Researcher: The target is a luciferase domain-containing protein from Actinomycetes, with this sequence: MSKSLRDALAGLDGVVEARSAFKDETAYWVNGKEIAHFEGERAIDIRLTRAGIRDRRQELRADPRVRLRPTASDWLTVEFAAADEEFVVALVEAAAAVHRAPTGTIAEPPPTGSDLARRRRFH

The starting minibinder is: NPPPPDEEGYYDNPSRAQLEEVLGAAIAQYKRLVAKYKAEGGTSRDLATRIARAANSIRMYQRRLRRMQ

In silico complex, binder last:
């Protein structure tokens, strides 16, 4: 698995790179959910959802890089080489889009420290 | 004890330790996005949207962690 692939995945909107809850592997999290994790150096499991897989069923079944589960599942596996990294990024983006929460128009700073320090003086 | 969850339920219920790790990563990403936003002049709508999403995620992780205590 290349550093450029990991950087591309972690750069997707709303995606955070962290350890998988299920494997000793690098994973990608959106909106509180693990949506992808590597399986060794040449495979990645992607949480596209049952609906997303169903909607792309013919495309996914025809792609030799894609392994679908034998029963209905939110997950599929992609086996990839370096030439397939754009394909992997596109599928992870599709999964991220399904799980991404809408944002409000104004972000309120979370309680992390620095923004709270600016509010310490109230009269 | 919970049965093996359906696939979505299983992946939606990480342990407290996992949530703490993901929260730490989300805070680090939020700080990087804010720094980039300021460095680019504080006007990028794309970065503002990404920052808002990151902030909402941090609050969600913190809320879930509080419920586990």
């Amino acid at each position: 698995m290349s550093k450029s692939l990991r950087d591309a995945l972690a750069g997707l909107d709303g995606v955070v790179e962290a350890r998988s809850a299920f494997k000793d592997e690098t994973a990608y999290w959106v909106n509180g959910k693990e949506i992808a994790h590597f399986e060794g150096e040449r495979a990645i499991d992607i949480r596209l959802t049952r609906a997303g897989i169903r909607d792309r069923r013919q495309e996914l079944r025809a792609d030799p890089r894609v392994r679908l589960r034998p029963t209905a599942s939110d997950w599929l596996t992609v086996e990839f080489a370096a030439a397939d990294e754009e394909f992997v990024v596109a599928l992870v983006e599709a999964a991220a889009a399904v799980h991404r929460a809408p944002t409000g128009t104004i972000a309120e700073p979370p309680p992390t420290g620095s923004d709270l320090a600016r509010r310490r003086r109230f009269h | 004890n919970p049965p093996p969850p359906d696939e979505e339920g299983y992946y939606d219920n990480p342990s407290r330790a996992q949530l703490e790790e993901v929260l730490g990563a989300a805070i680090a990403q939020y700080k990087r996005l804010v720094a980039k936003y300021k460095a680019e002049g504080g006007t990028s709508r794309d970065l503002a949207t990404r920052i808002a999403r990151a902030a909402n995620s941090i609050r969600m992780y913190q809320r879930r962690l509080r419920r586990m205590q």

Modeller: Every structure and binding outcome here is a prediction, and nothing has been measured.

Researcher: What does E7F/R53H do?

Modeller: It is predicted to impair binding severely, leaving no reliable pose. In the starting binder, Arg53 on helix 3 forms a salt bridge with the target's Asp13 and a hydrogen bond to its Ala101 backbone, while Glu7 has no lasting contact. Shorter, mostly neutral histidine probably cannot replace that arginine, though Phe7 may contribute.

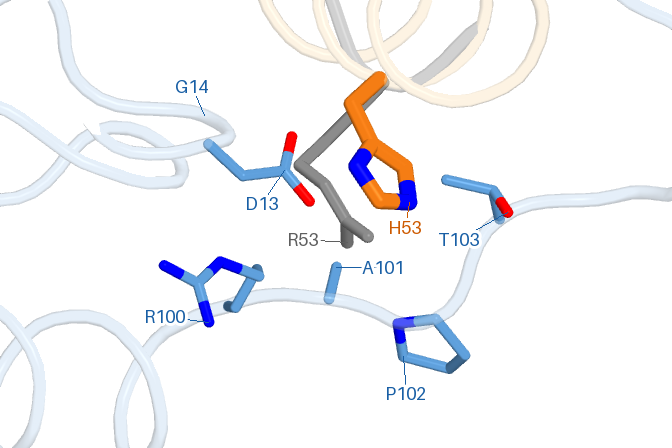
R53H near the target's Asp13, Arg100 and Ala101, with the old side chain gray, the new one orange and target residues blue. Dashes in these pictures mark polar contacts in a single prediction; the discussion ignores those that don't recur across predictions.

Researcher: And T49V/M60F/Y61L, all on helix 3?

Modeller: This variant is inferior by the score. Leucine lacks the hydroxyl of Tyr61 and loses the hydrogen bond to the target's Gly32 backbone. Phe60 keeps methionine's contact with target Asn31 but not Gly32, and Val49 only grazes target Thr103. The binder also shifts, so the cause is hard to isolate.

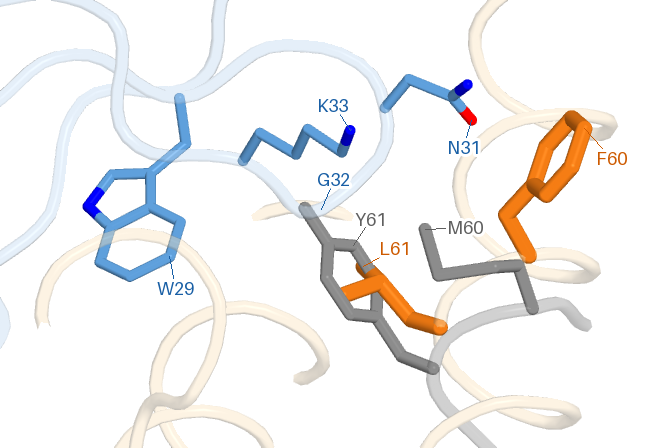
Y61L and M60F beside the target's Asn31 and Gly32.

Researcher: What about A17E, on helix 2?

Modeller: It is predicted to be tolerated, with no gain. The pose moves, but neither side chain engages the target. The starting design remains the current lead.

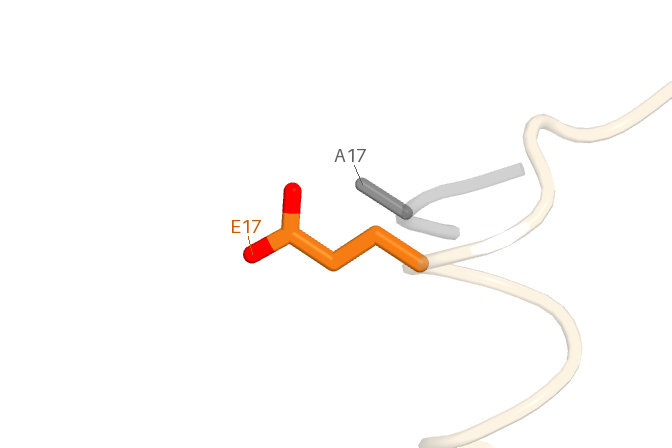
A17E, with no target residue close enough to show.

Researcher: How does Y10G/V22I fare?

Modeller: It is expected to enhance affinity and becomes the current lead. On helix 1, glycine gives up most of Tyr10's packing on the target's Phe22, while Ile22 rests against target Trp29, as valine did. The binder resettles: its Tyr11 forms a backbone hydrogen bond with target Glu34, and its Ala25 meets target Val16. Removing the ring may allow that fit, or the larger isoleucine may favor it.

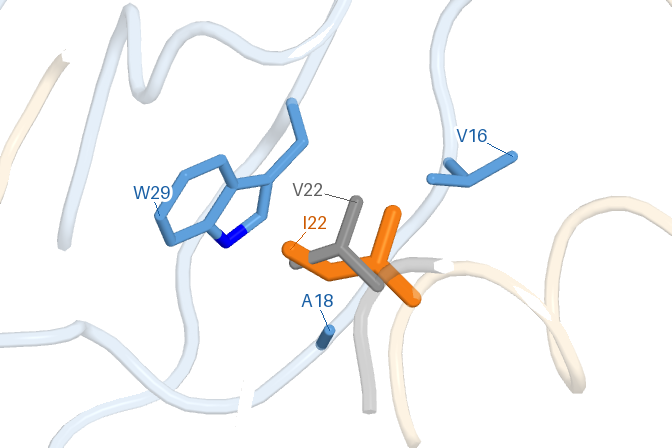
V22I near the target's Val16, Ala18 and Trp29.

Researcher: Does N1M matter?

Modeller: The predicted effect is neutral, so it is not kept. Neither residue at this end of the binder holds on to the target.

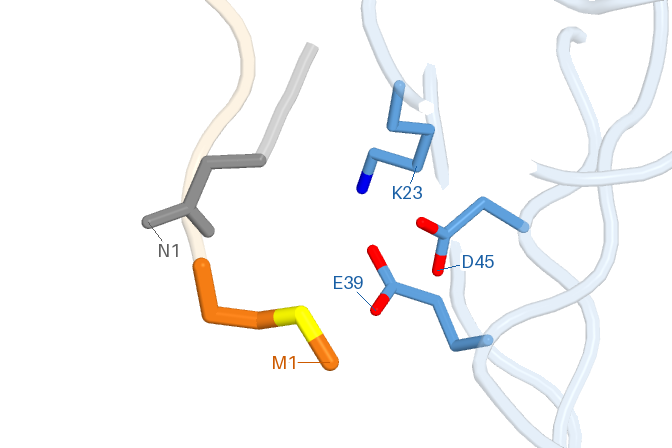
N1M with the target's Lys23, Glu39 and Asp45.

Researcher: What happens with Q18R/Q29E/A55V?

Modeller: It is predicted to be highly damaging, with no dependable pose. Both glutamines on helix 2 hydrogen-bond to the target's backbone, Gln18 at Arg19 and Gln29 at Ala10 and Val15. Glutamate cannot donate such bonds, and Arg18 would bring positive charge near target Arg19. Either could explain it, while Ala55 has no regular contact to lose.

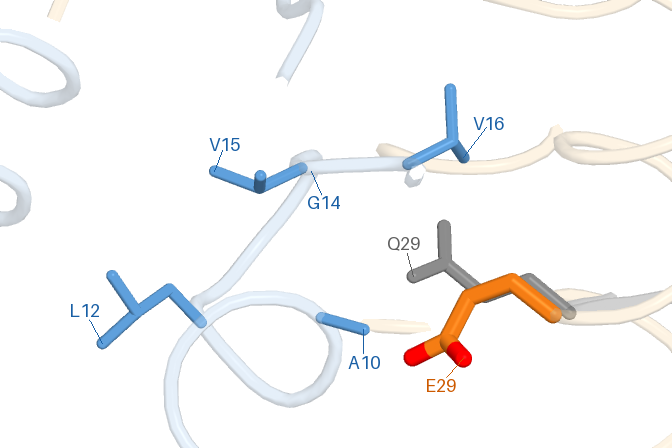
Q29E near the target's Ala10, Val15 and Val16.

Researcher: And Q18A/I22L/R59I?

Modeller: The predicted effect is strongly negative, and no convincing complex forms. Alanine removes Gln18's hydrogen bond, leucine reshapes the side chain facing target Trp29, and isoleucine cannot make Arg59's salt bridge to target Glu108. Their contributions cannot be separated.

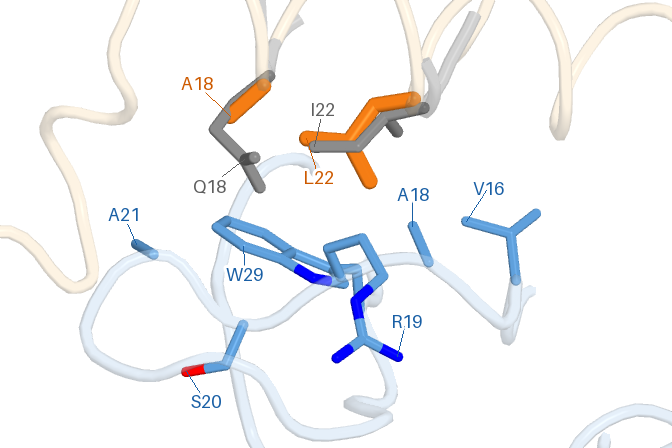
I22L and Q18A near the target's Arg19, Ala21 and Trp29.

Researcher: What about P2L/I22L/R59V?

Modeller: It is far inferior by the score, again without a trustworthy pose. The binder's Pro2 only brushes target Arg69, so suspicion falls on what both variants share: Leu22 and the loss of Arg59.

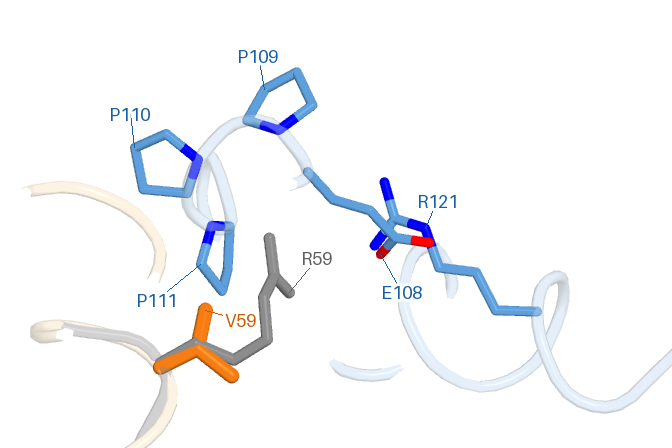
R59V near the target's Glu108 and Pro110.

Researcher: How does Y30Q/R59Y compare?

Modeller: It is expected to reduce affinity. The binder's Tyr30 packs against target Pro110 and its Arg59 pairs with target Glu108. Neither replacement keeps a stable contact, which probably loosens the hold on that loop.

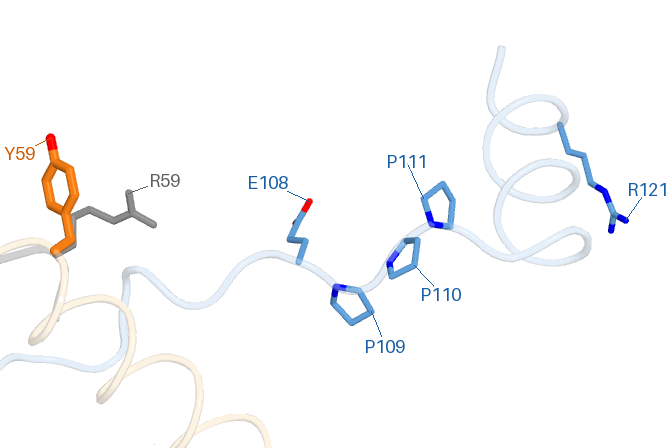
R59Y near the target's Glu108, Pro109 and Pro110.

Researcher: And Q29Y/R59I?

Modeller: This is predicted to impair binding greatly. Tyr29 trades glutamine's contacts for hydrogen bonds to the target's Asp13 and Gly14 backbone, Ile59 loses the salt bridge, and the pose shifts. The binder's Arg50 gains a salt bridge to target Asp13, but the new bonds apparently do not compensate.

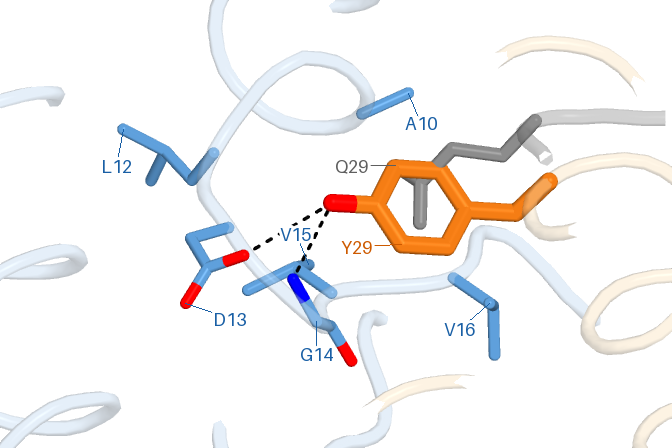
Q29Y near the target's Asp13, Gly14 and Val15.

Researcher: What does P5E/A26T/S57Q do?

Modeller: It is predicted to be advantageous and becomes the current lead. On helix 3, Gln57 reaches where serine did not, hydrogen-bonding to the target's backbone at Gly14 and Asn31. In the opening loop, Glu5 adds a hydrogen bond to target Ser73, despite the like charge of nearby Asp74. Thr26 hardly touches target Val16, just like alanine, so the new polar contacts are the likelier cause.

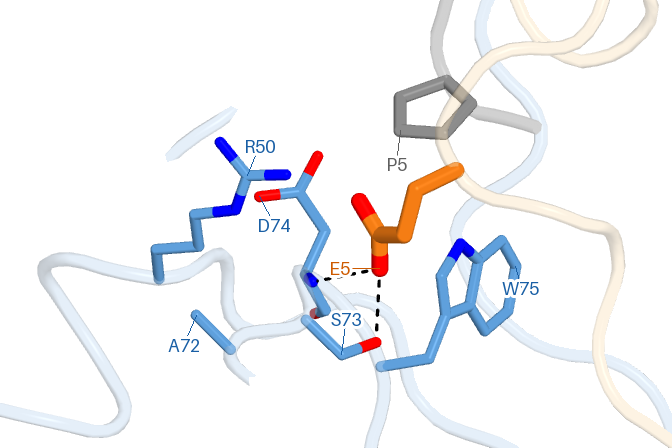
P5E beside the target's Ser73 and Asp74.

Researcher: And Q18I alone?

Modeller: It is predicted to improve binding, making this the current lead. Isoleucine gives up the hydrogen bond to the target's Arg19 backbone but packs against its Arg19, Ala21 and Trp29. The binder's Glu21 also gains a salt bridge to that arginine. This largely nonpolar patch seems to reward a branched hydrophobic side chain.

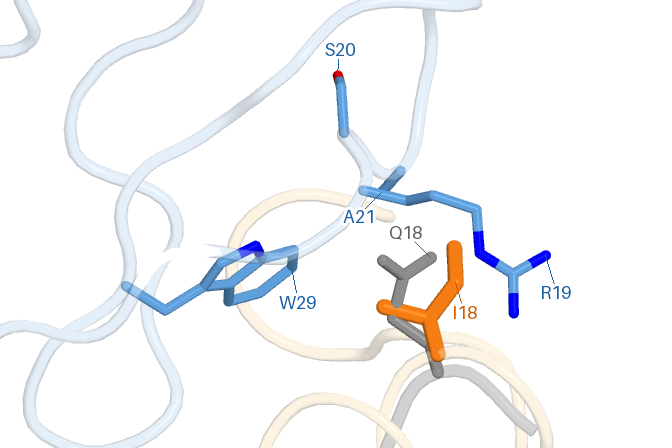
Q18I beside the target's Arg19, Ala21 and Trp29.

Researcher: What about P3V/I18D/E21Y?

Modeller: It is expected to reduce affinity sharply. The binder adopts a different pose, with Asp18 and Tyr21 against target Pro109, and Val3 loses proline's contact with target Phe22. Aspartate probably suits the Trp29 patch poorly, and tyrosine cannot form Glu21's salt bridge.

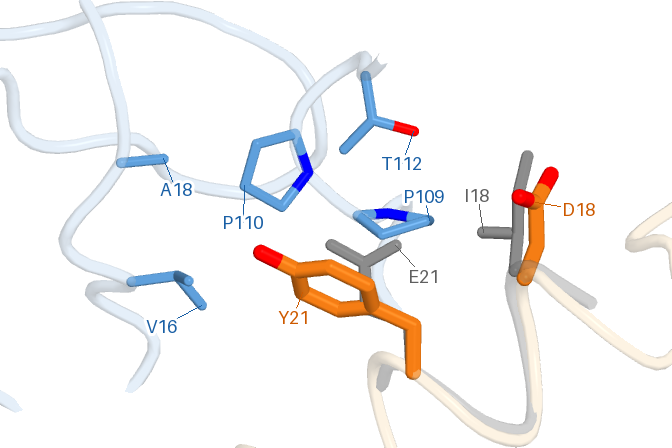
E21Y and I18D with the target's Val16, Pro109 and Pro110.

Researcher: How does E5R/T26M/Y61R fare?

Modeller: The predicted effect is very negative. In the current lead, Glu5 forms salt bridges with the target's Lys23 and Arg69, and arginine loses both, plausibly through repulsion. Arg61 drops the hydrogen bond to target Gly32. Met26 does pack on target Val16, apparently to little avail.

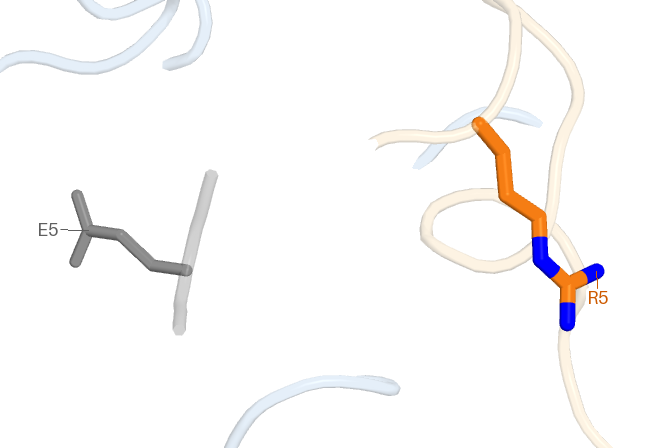
E5R, with no target residue within drawing range.

Researcher: And G42V/T49N?

Modeller: The score is essentially unchanged, and the current lead stays. The binder's loop position 42 stays clear of the target, and position 49 merely swaps a glancing contact with target Thr103 for one with Ile106.

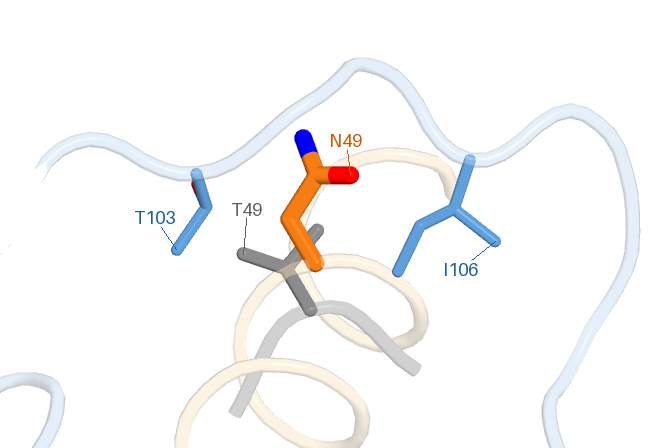
T49N near the target's Thr103 and Ile106.

Researcher: What happens with T26I/R50F/Y61E?

Modeller: It is predicted to be very damaging. Phe50 still lies against target Asp13 but loses arginine's hydrogen bond to the Gly11 backbone. Glu61 keeps a bond to target Gly32 without tyrosine's packing, and Ile26 gains contact with target Val16. The pose shifts and the binder's Gln57 loses its backbone bonds, so the harm may spread beyond the changed sites.

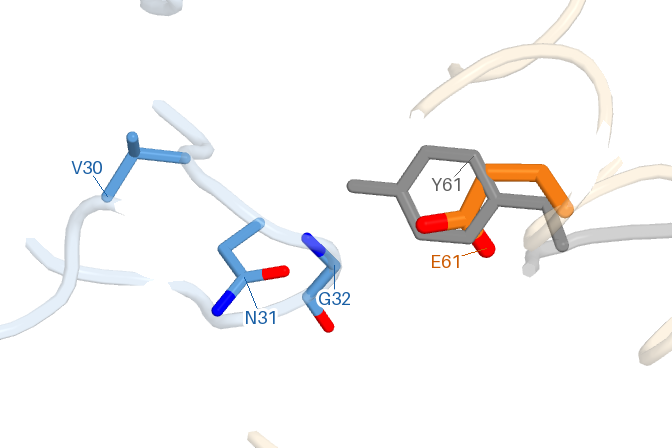
Y61E beside the target's Asn31 and Gly32.

Researcher: What about A25Q/V34G/R53E?

Modeller: It is predicted to impair binding drastically, with no credible pose. Glu53 would put negative charge where arginine pairs with target Asp13. Gln25 may also crowd target Val16, and Gly34, though at a position without target contacts, may destabilize helix 2.

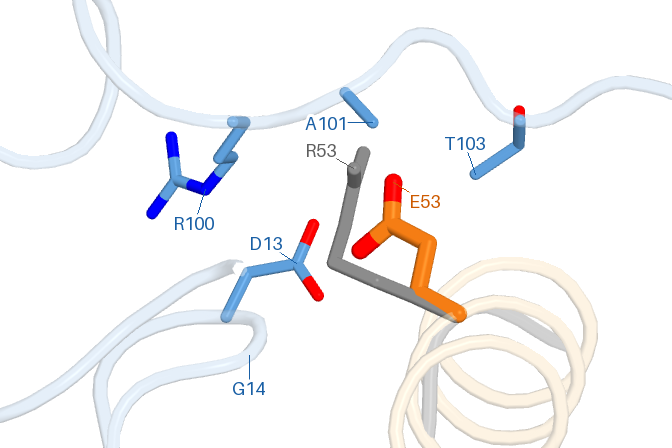
R53E near the target's Asp13, Arg100 and Ala101.

Researcher: And K38H/A48N/R59L?

Modeller: It is predicted to be tolerated without benefit, despite a shifted pose, and is not kept. Binder positions 38 and 48 do not engage the target. In the current lead, Arg59 only skims target Ala107 and has no salt bridge to lose, so its value seems to depend on the surrounding design.

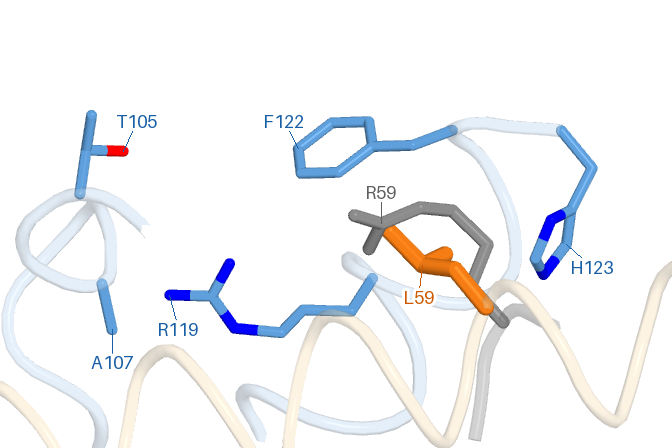
R59L near the target's Thr105 and Ala107.

Researcher: Which design is best overall?

Modeller: The one carrying P5E/Y10G/Q18I/V22I/A26T/S57Q is far superior to the start by the score, with a confidently predicted interface. Its sequence is: NPPPEDEEGGYDNPSRAILEEILGATIAQYKRLVAKYKAEGGTSRDLATRIARAANQIRMYQRRLRRMQ

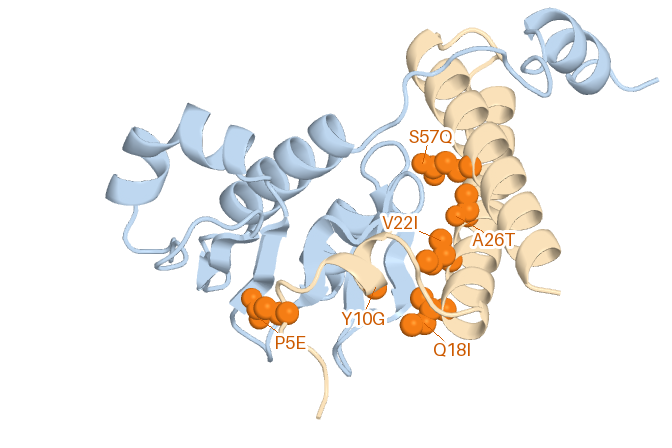
The final complex, with the target pale blue, the binder pale orange and the changed side chains as orange spheres.

Researcher: What does this target want from a binder?

Modeller: The predictions favor hydrophobic packing surrounded by well-placed polar groups. The binder's Pro14, Ile18 and Ile22 cover the target's Trp29, with small Ala25 against its Val16. The binder's aromatic Tyr11 packs on target Phe22 and Trp75 and pairs backbones with Glu34.

Around these, the binder's Gln29, Arg50, Gln57 and Tyr61 hydrogen-bond to the target's backbone. Its acidic Glu5, Asp12 and Glu21 meet the target's basic side chains, and its Arg53 pairs with target Asp13. Only Ile18's predicted benefit is isolated by a single change, so the other preferences are less certain.

The predictions argue against reversing the charge at binder positions 5 or 53, putting a charge at 18 or leucine at 22, and replacing Gln29 or Tyr61. Changes at positions with little contact, such as 1, 17, 38, 42 and 48, are expected to make little difference.